A tyrosine on one helix of this target, a restriction endonuclease from Bacteroidota, offers a binder both an aromatic ring to lean on and a hydroxyl for hydrogen bonding. Around it lie hydrophobic side chains, bordered by lysines and glutamates.

Target sequence: MSPAASRLNQKNLGRIYNPIYNTLKGHQCEVYTAPFDIRLAKKTHENNEVITVVQPDIVVICDQEKLDKQGCIGAPDIVVEILSPGNNKKELVNKYEVYEEAGVKEYWIVSTSDKTFFRYILDEEGKFKPTKLLTSGEKVTTSILPGFTLILEEVFED

Starting binder, a 65-residue minibinder: MFSKEEKEILKSMLDYAKEKGVDEELVEFVKENFEDIKSKGLDIEQKKSSLWQHLDIQVSYKKNQ

Backbone model:
Amino acid sequence: MSPAASRLNQKNLGRIYNPIYNTLKGHQCEVYTAPFDIRLAKKTHENNEVITVVQPDIVVICDQEKLDKQGCIGAPDIVVEILSPGNNKKELVNKYEVYEEAGVKEYWIVSTSDKTFFRYILDEEGKFKPTKLLTSGEKVTTSILPGFTLILEEVFED
Amino acid sequence: MFSKEEKEILKSMLDYAKEKGVDEELVEFVKENFEDIKSKGLDIEQKKSSLWQHLDIQVSYKKNQ
């Protein structure tokens, strides 16, 4: 479980979650906020698999077979992390690696302090590729959520 | 065109990338984002932390390869 989020981080979380939830009415995908367990396999040096449990701020899961009573087993389609000041650099690198290896399709990194949106998209070779940094005057779309538009001006409004 | 201060920020990022031995793709990505922020009339000083963060992730990731 991540540290308690600031009031501003909670505000940004709700402003991202709500448009996703509204887009998904009547669709197969489901969206959840932390706490919600995502169990991901990672290979060790000893060729064994270890289950890593993460609780991203927001997750979108379109494969119903991955959902169980405990949360999600396997890679979500979208993972969103909302950064607080003083983020742990090593943890961010570890999450990048874990999400890429598991096959998360889109990894969104949202900074409340900078009012920025970064996204890594998994390519056909299983490698994350960054997209251009976006900010308040811009909009986010994704092929995973047809019809979805996130208006960053509204997300980052003071 | 970039101001003196903006050029110094860009130089710092590119020097860091070269020092760490990252490939030309990352260098070009940094330049493209820098130019894009400027073309949108945004303040590079206010956005540089996010660019540094991305650069740090990519540098650390490539070292772990």

That tyrosine is the target's Tyr96. The binder's third helix runs past it and across neighbouring strands, while its second helix reaches the target's loop from Thr131 to Glu138. All structures and outcomes here are computed predictions, unverified by experiment. Each trial mutates the binder's parent sequence, meaning the best design so far.

Trial 1. True or false: K40Y/S49H is predicted to outperform the parent sequence.

Result: False, it should underperform badly. Lys40, in the second helix, gives up a salt bridge to the target's Glu138, while Ser49 only grazes the target's Asp114. The variant cannot be placed reliably, so its contacts and each mutation's share of the loss are unknown.

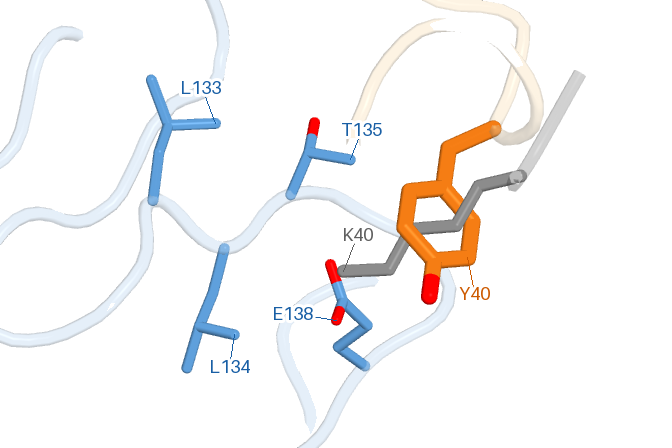
K40Y overlaid on the parent's pose near the target's Leu133, Thr135 and Glu138, with the old side chain gray, the new one orange and target residues blue. Throughout, dashed lines are the polar contacts of just the one model drawn; the text goes by what most predictions agree on, which may be fewer bonds.

Trial 2. Should E25Q be considered a predicted downgrade?

Result: Yes, a downgrade. Glu25, in the second helix, brushes the target's Lys129, whereas glutamine makes no lasting contact. Ser49 gains a hydrogen bond to the target's Asp114, but losing a negative charge near the lysine may matter more.

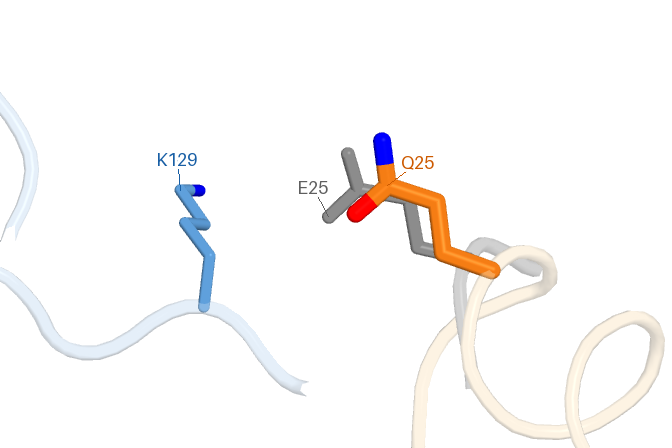
E25Q beside the target's Lys129.

Trial 3. How should L42Y rank against the parent sequence in predicted binding?

Result: Below it. Leu42, in a binder loop, rests against the target's Thr135, and tyrosine reaches Glu138 as well. However, Phe29 and His54 lose touch with the target's Thr131 and Pro130, respectively, suggesting that the larger ring shifts the fit.

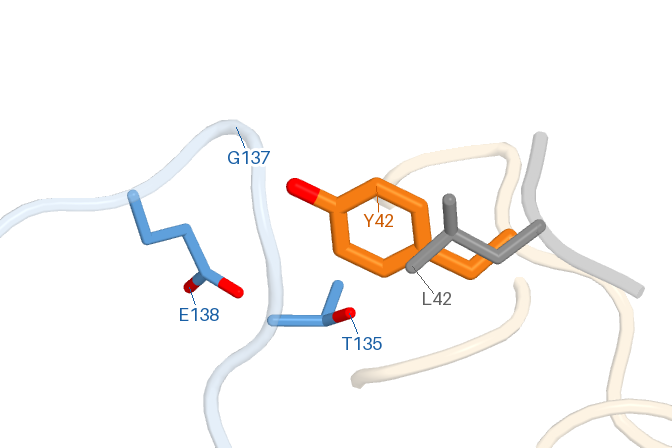
L42Y with the target's Thr135, Gly137 and Glu138.

Trial 4. Would you expect N33E to help the binder engage the target?

Result: No, predicted engagement is about the same. Like asparagine, glutamate at this second-helix position hydrogen-bonds to the backbone of the target's Leu133. It adds contact with the target's Lys132, while Phe29 loses Thr131. The parent sequence stays.

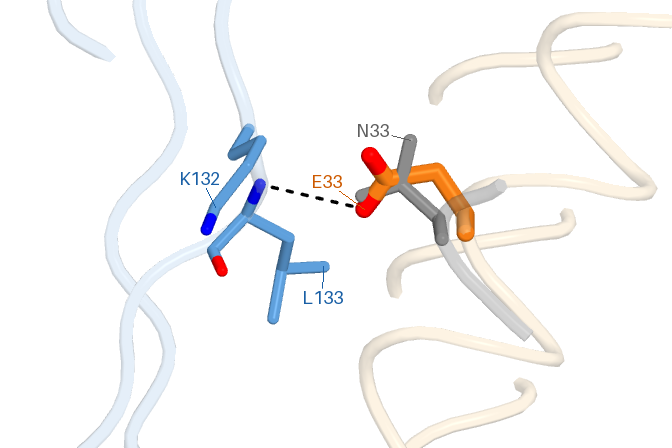
N33E beside the target's Lys132 and Leu133.

Trial 5. Can D36H/Q58M be regarded as beneficial in the model?

Result: Yes, and it becomes the parent sequence. Asp36 forms a salt bridge with the target's Lys132 but sits near the like-charged Glu138. Histidine stays against the lysine and hydrogen-bonds to the glutamate, plausibly relieving repulsion. In the third helix, position 58 trades a hydrogen bond to the target's Tyr96 for methionine's hydrophobic contact with Tyr120 and Pro130. Either mutation could drive the gain.

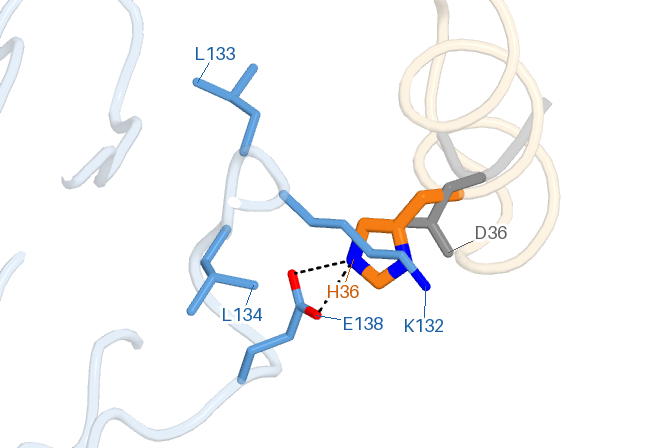
D36H with the target's Lys132, Leu133 and Glu138.

Trial 6. True or false: N33S/Y61E is predicted to outperform the parent sequence.

Result: False, it should fall far short. The shorter Ser33 loses the hydrogen bond to the backbone of the target's Leu133. Tyr61, in the third helix, lies against the target's Tyr96, Glu97 and Glu100, hydrogen-bonding to the last. Glutamate keeps only the Tyr96 contact and brings negative charge near Glu100, which probably adds to the cost.

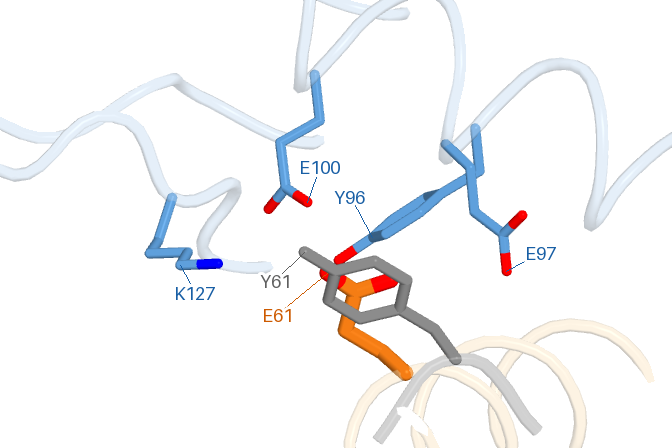
Y61E facing the target's Tyr96, Glu97 and Glu100.

Trial 7. Is D56I/S60T a predicted downgrade?

Result: Yes, a large one. Both positions lie in the third helix. Asp56 forms a salt bridge with the target's Lys89, which isoleucine hardly reaches, while Thr60 preserves serine's contact with the target's Val93. The lost charge pair is one suspect, though two new beta-branched residues may also strain the helix.

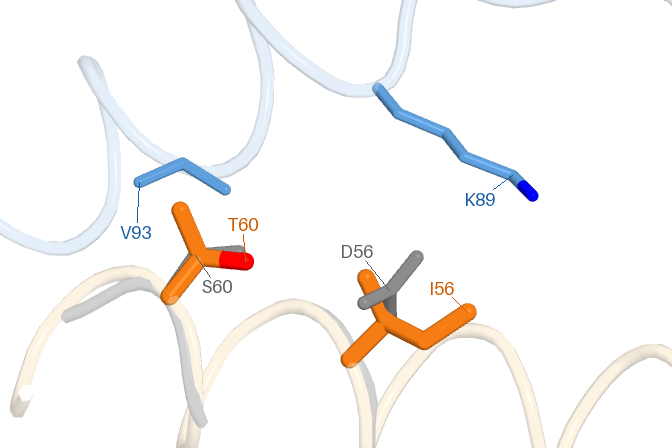
D56I and S60T with the target's Lys89 and Val93.

Trial 8. Where should N64R rank in predicted binding?

Result: Above the parent sequence, which it replaces. In that parent, Asn64, at the end of the third helix, merely skims the target's Val93. Arginine lies against that valine, hydrogen-bonds to the target's Asn94 and forms a salt bridge with Glu97. Its length and positive charge appear well suited to this acidic edge.

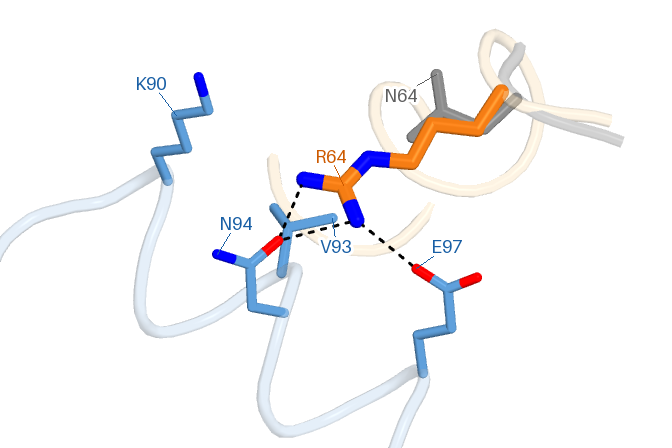
N64R with the target's Val93, Asn94 and Glu97.

Trial 9. Would you expect K40N/Q53L to help engagement?

Result: Yes, it should help, and both mutations carry forward. Asn40 replaces lysine's salt bridge to the target's Glu138 with a hydrogen bond. In the third helix, Leu53 meets the target's Leu92 as glutamine did, but with a nonpolar side chain. That closer chemical match may explain the gain, though neither mutation is tested alone.

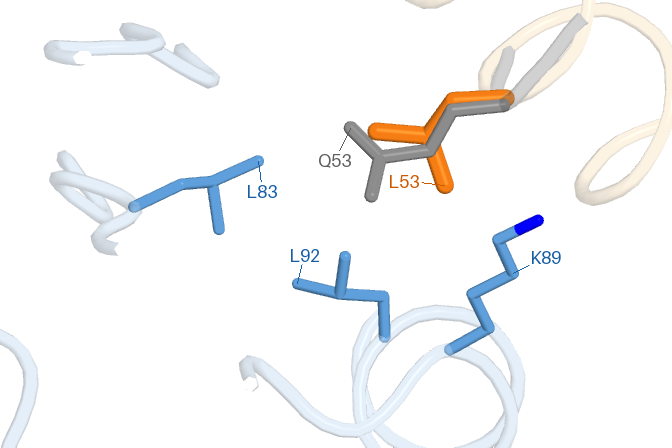
Q53L near the target's Leu83, Lys89 and Leu92.

Trial 10. Does the model find A17M beneficial?

Result: No, it is detrimental. Neither alanine nor methionine at this first-helix position holds a contact with the target. Small shifts at Ser50 and His54 do not clearly explain the loss; the extra bulk might disturb the binder's own fold.

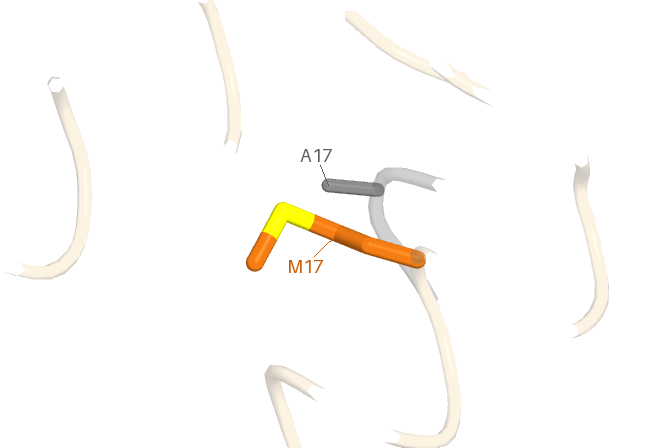
A17M, with no target residue close enough to draw.

Trial 11. True or false: A17M/K62E is predicted to outperform the parent sequence.

Result: False, it should underperform. Position 17 again stays clear of the target, as does position 62 in the third helix, before and after its charge reversal. Since A17M also loses alone, K62E offers no evident rescue, and its own effect is unclear.

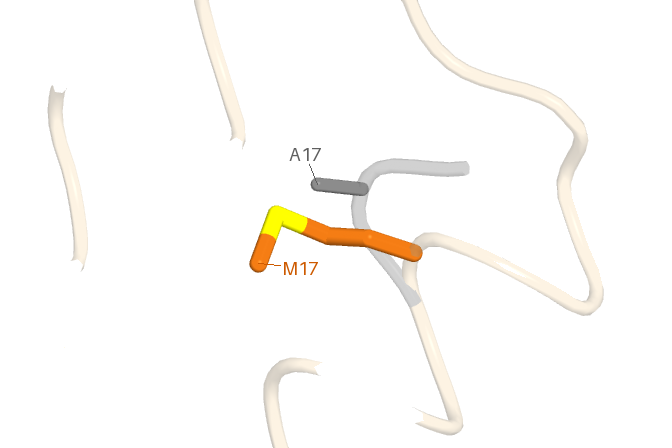
A17M in the double mutant, with no target residue close enough to draw.

Trial 12. Should K11Q count as a predicted downgrade?

Result: No, essentially a lateral move. Neither lysine nor glutamine at this first-helix position engages the target, so the charge seems dispensable. The parent sequence is retained.

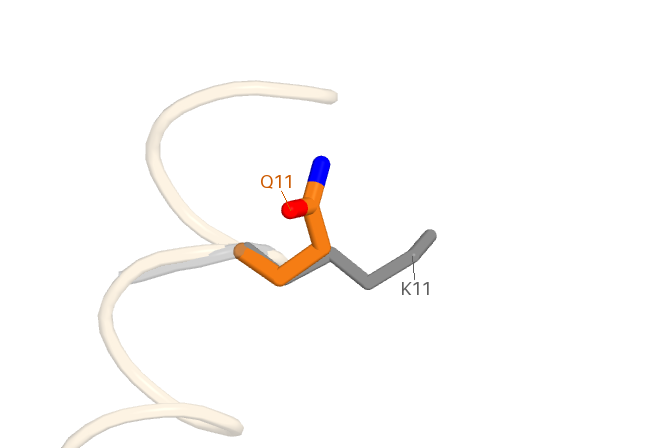
K11Q, with no target residue close enough to draw.

Trial 13. How should H36D/K47L rank in predicted binding?

Result: Below the parent sequence. Restoring Asp36 recovers the salt bridge to the target's Lys132, but swaps the hydrogen bond to Glu138 for a likely repulsion. Lys47, early in the third helix, hydrogen-bonds to the backbone of the target's Asp114 and touches Thr116 and Thr135. Leucine's side chain cannot donate that bond and keeps only Thr135. Asn40 also loses its bond to the target's Glu138.

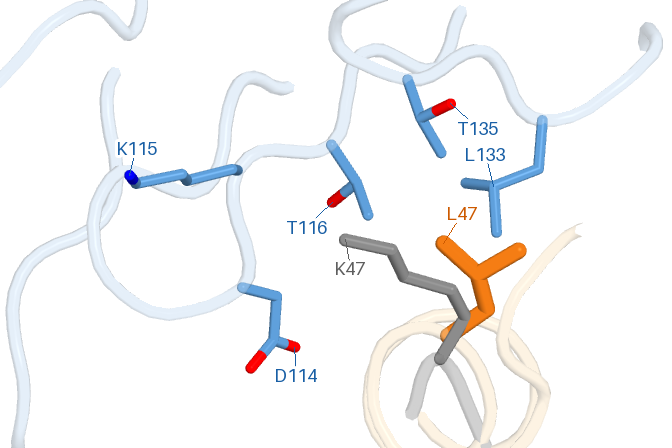
K47L near the target's Asp114, Thr116 and Thr135.

Trial 14. Would you expect K47I/Y61E to help engagement?

Result: No, it should hinder it. Ile47 touches the target's Thr116 and Leu133 but gives up Thr135 and the bond to Asp114's backbone. Glu61 again loses tyrosine's hydrogen bond and sits near the target's acidic Glu97 and Glu100. Both changes plausibly hurt.

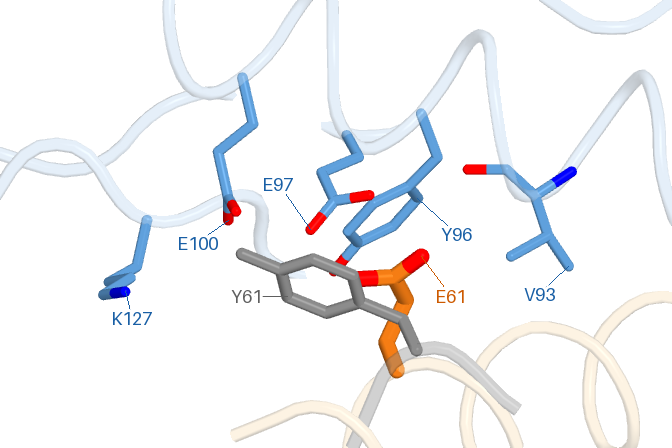
Y61E near the target's Tyr96, Glu97 and Glu100.

Trial 15. Can I57L/R64H be regarded as beneficial in the model?

Result: No, it is strongly detrimental. Ile57, in the third helix, nestles against the target's Leu92, Val93 and Tyr96, and leucine misses the tyrosine. His64, shorter than arginine and mostly uncharged, only brushes the target's Glu97, forfeiting the salt bridge and the contacts with Val93 and Asn94. The two losses may compound.

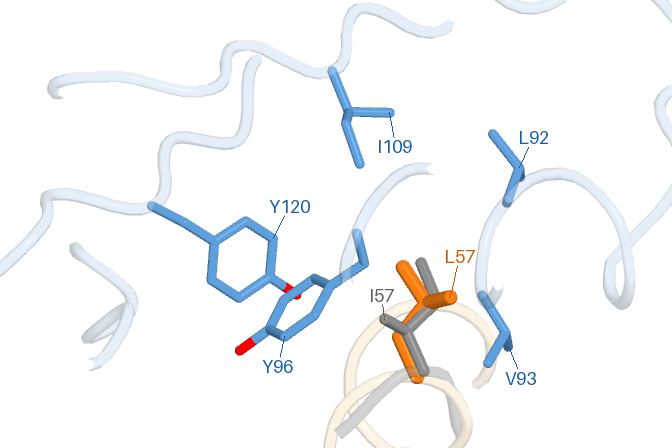
I57L with the target's Leu92, Val93 and Tyr96.

Trial 16. True or false: E25F/R64S is predicted to outperform the parent sequence.

Result: False, it should do far worse. In this parent, Glu25 forms a salt bridge with the target's Lys129, and Arg64 another with Glu97. Removing both charges is a plausible cause, but the modelled placement is too uncertain to read new contacts.

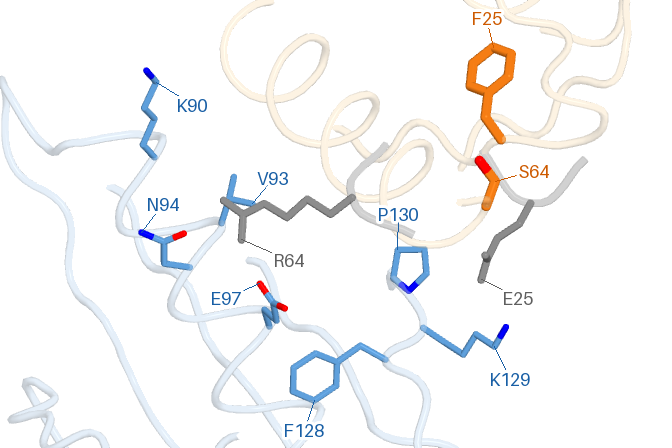
E25F and R64S overlaid on the parent's pose, near the target's Val93, Asn94, Glu97, Lys129 and Pro130.

Trial 17. Is F29S/Y61A a predicted downgrade?

Result: Yes, a downgrade. Phe29, in the second helix, covers the target's Phe118 and Pro130, and serine lets go of both. Ala61 keeps the target's Tyr96 but loses Glu97 and Glu100. Removing two aromatic rings probably leaves too little surface in contact.

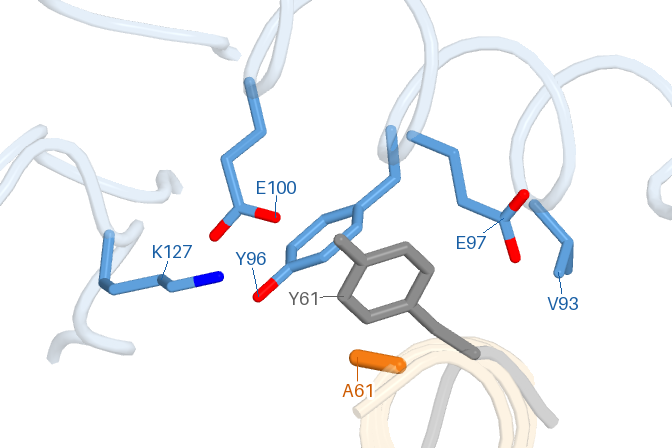
Y61A facing the target's Tyr96, Glu97 and Glu100.

The best design overall comes from trial 9 and carries D36H/K40N/Q53L/N64R together with Q58M. It is predicted to bind far better than the starting design, through a confidently modelled interface.

Final binder: MFSKEEKEILKSMLDYAKEKGVDEELVEFVKENFEHIKSNGLDIEQKKSSLWLHLDIMVSYKKRQ

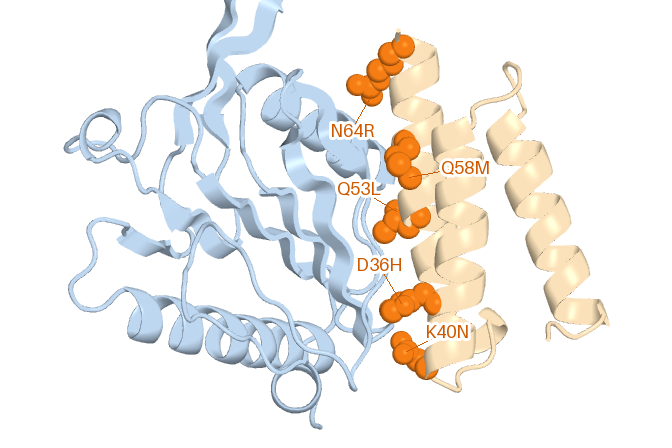
The whole final complex, with the target pale blue, the binder pale orange and side chains that differ from the start as orange spheres.

The predictions favor a largely hydrophobic centre: binder Leu53 and Ile57 against the target's Leu92, Val93 and Tyr96, and binder Phe29, His54 and Met58 over the patch around its Phe118, Tyr120 and Pro130. Binder position 61 seems to suit an aromatic ring that can hydrogen-bond to the target's Glu100.

Around that centre, they favor matched charges: a long, positive side chain at binder position 64 for the target's Glu97, and acids at 25 and probably 56 for its Lys129 and Lys89. Neutral hydrogen-bonding residues at 36 and 40 suit the target's Glu138, while Asn33, Lys47 and Ser50 supply bonds to its Leu133, Asp114 and Thr116.

The predictions argue against acids at binder positions 36 and 61, nonpolar replacements at 47, and extra bulk at 42 or 17. Much of this rests on paired mutations, so the best-supported single gain is arginine at 64.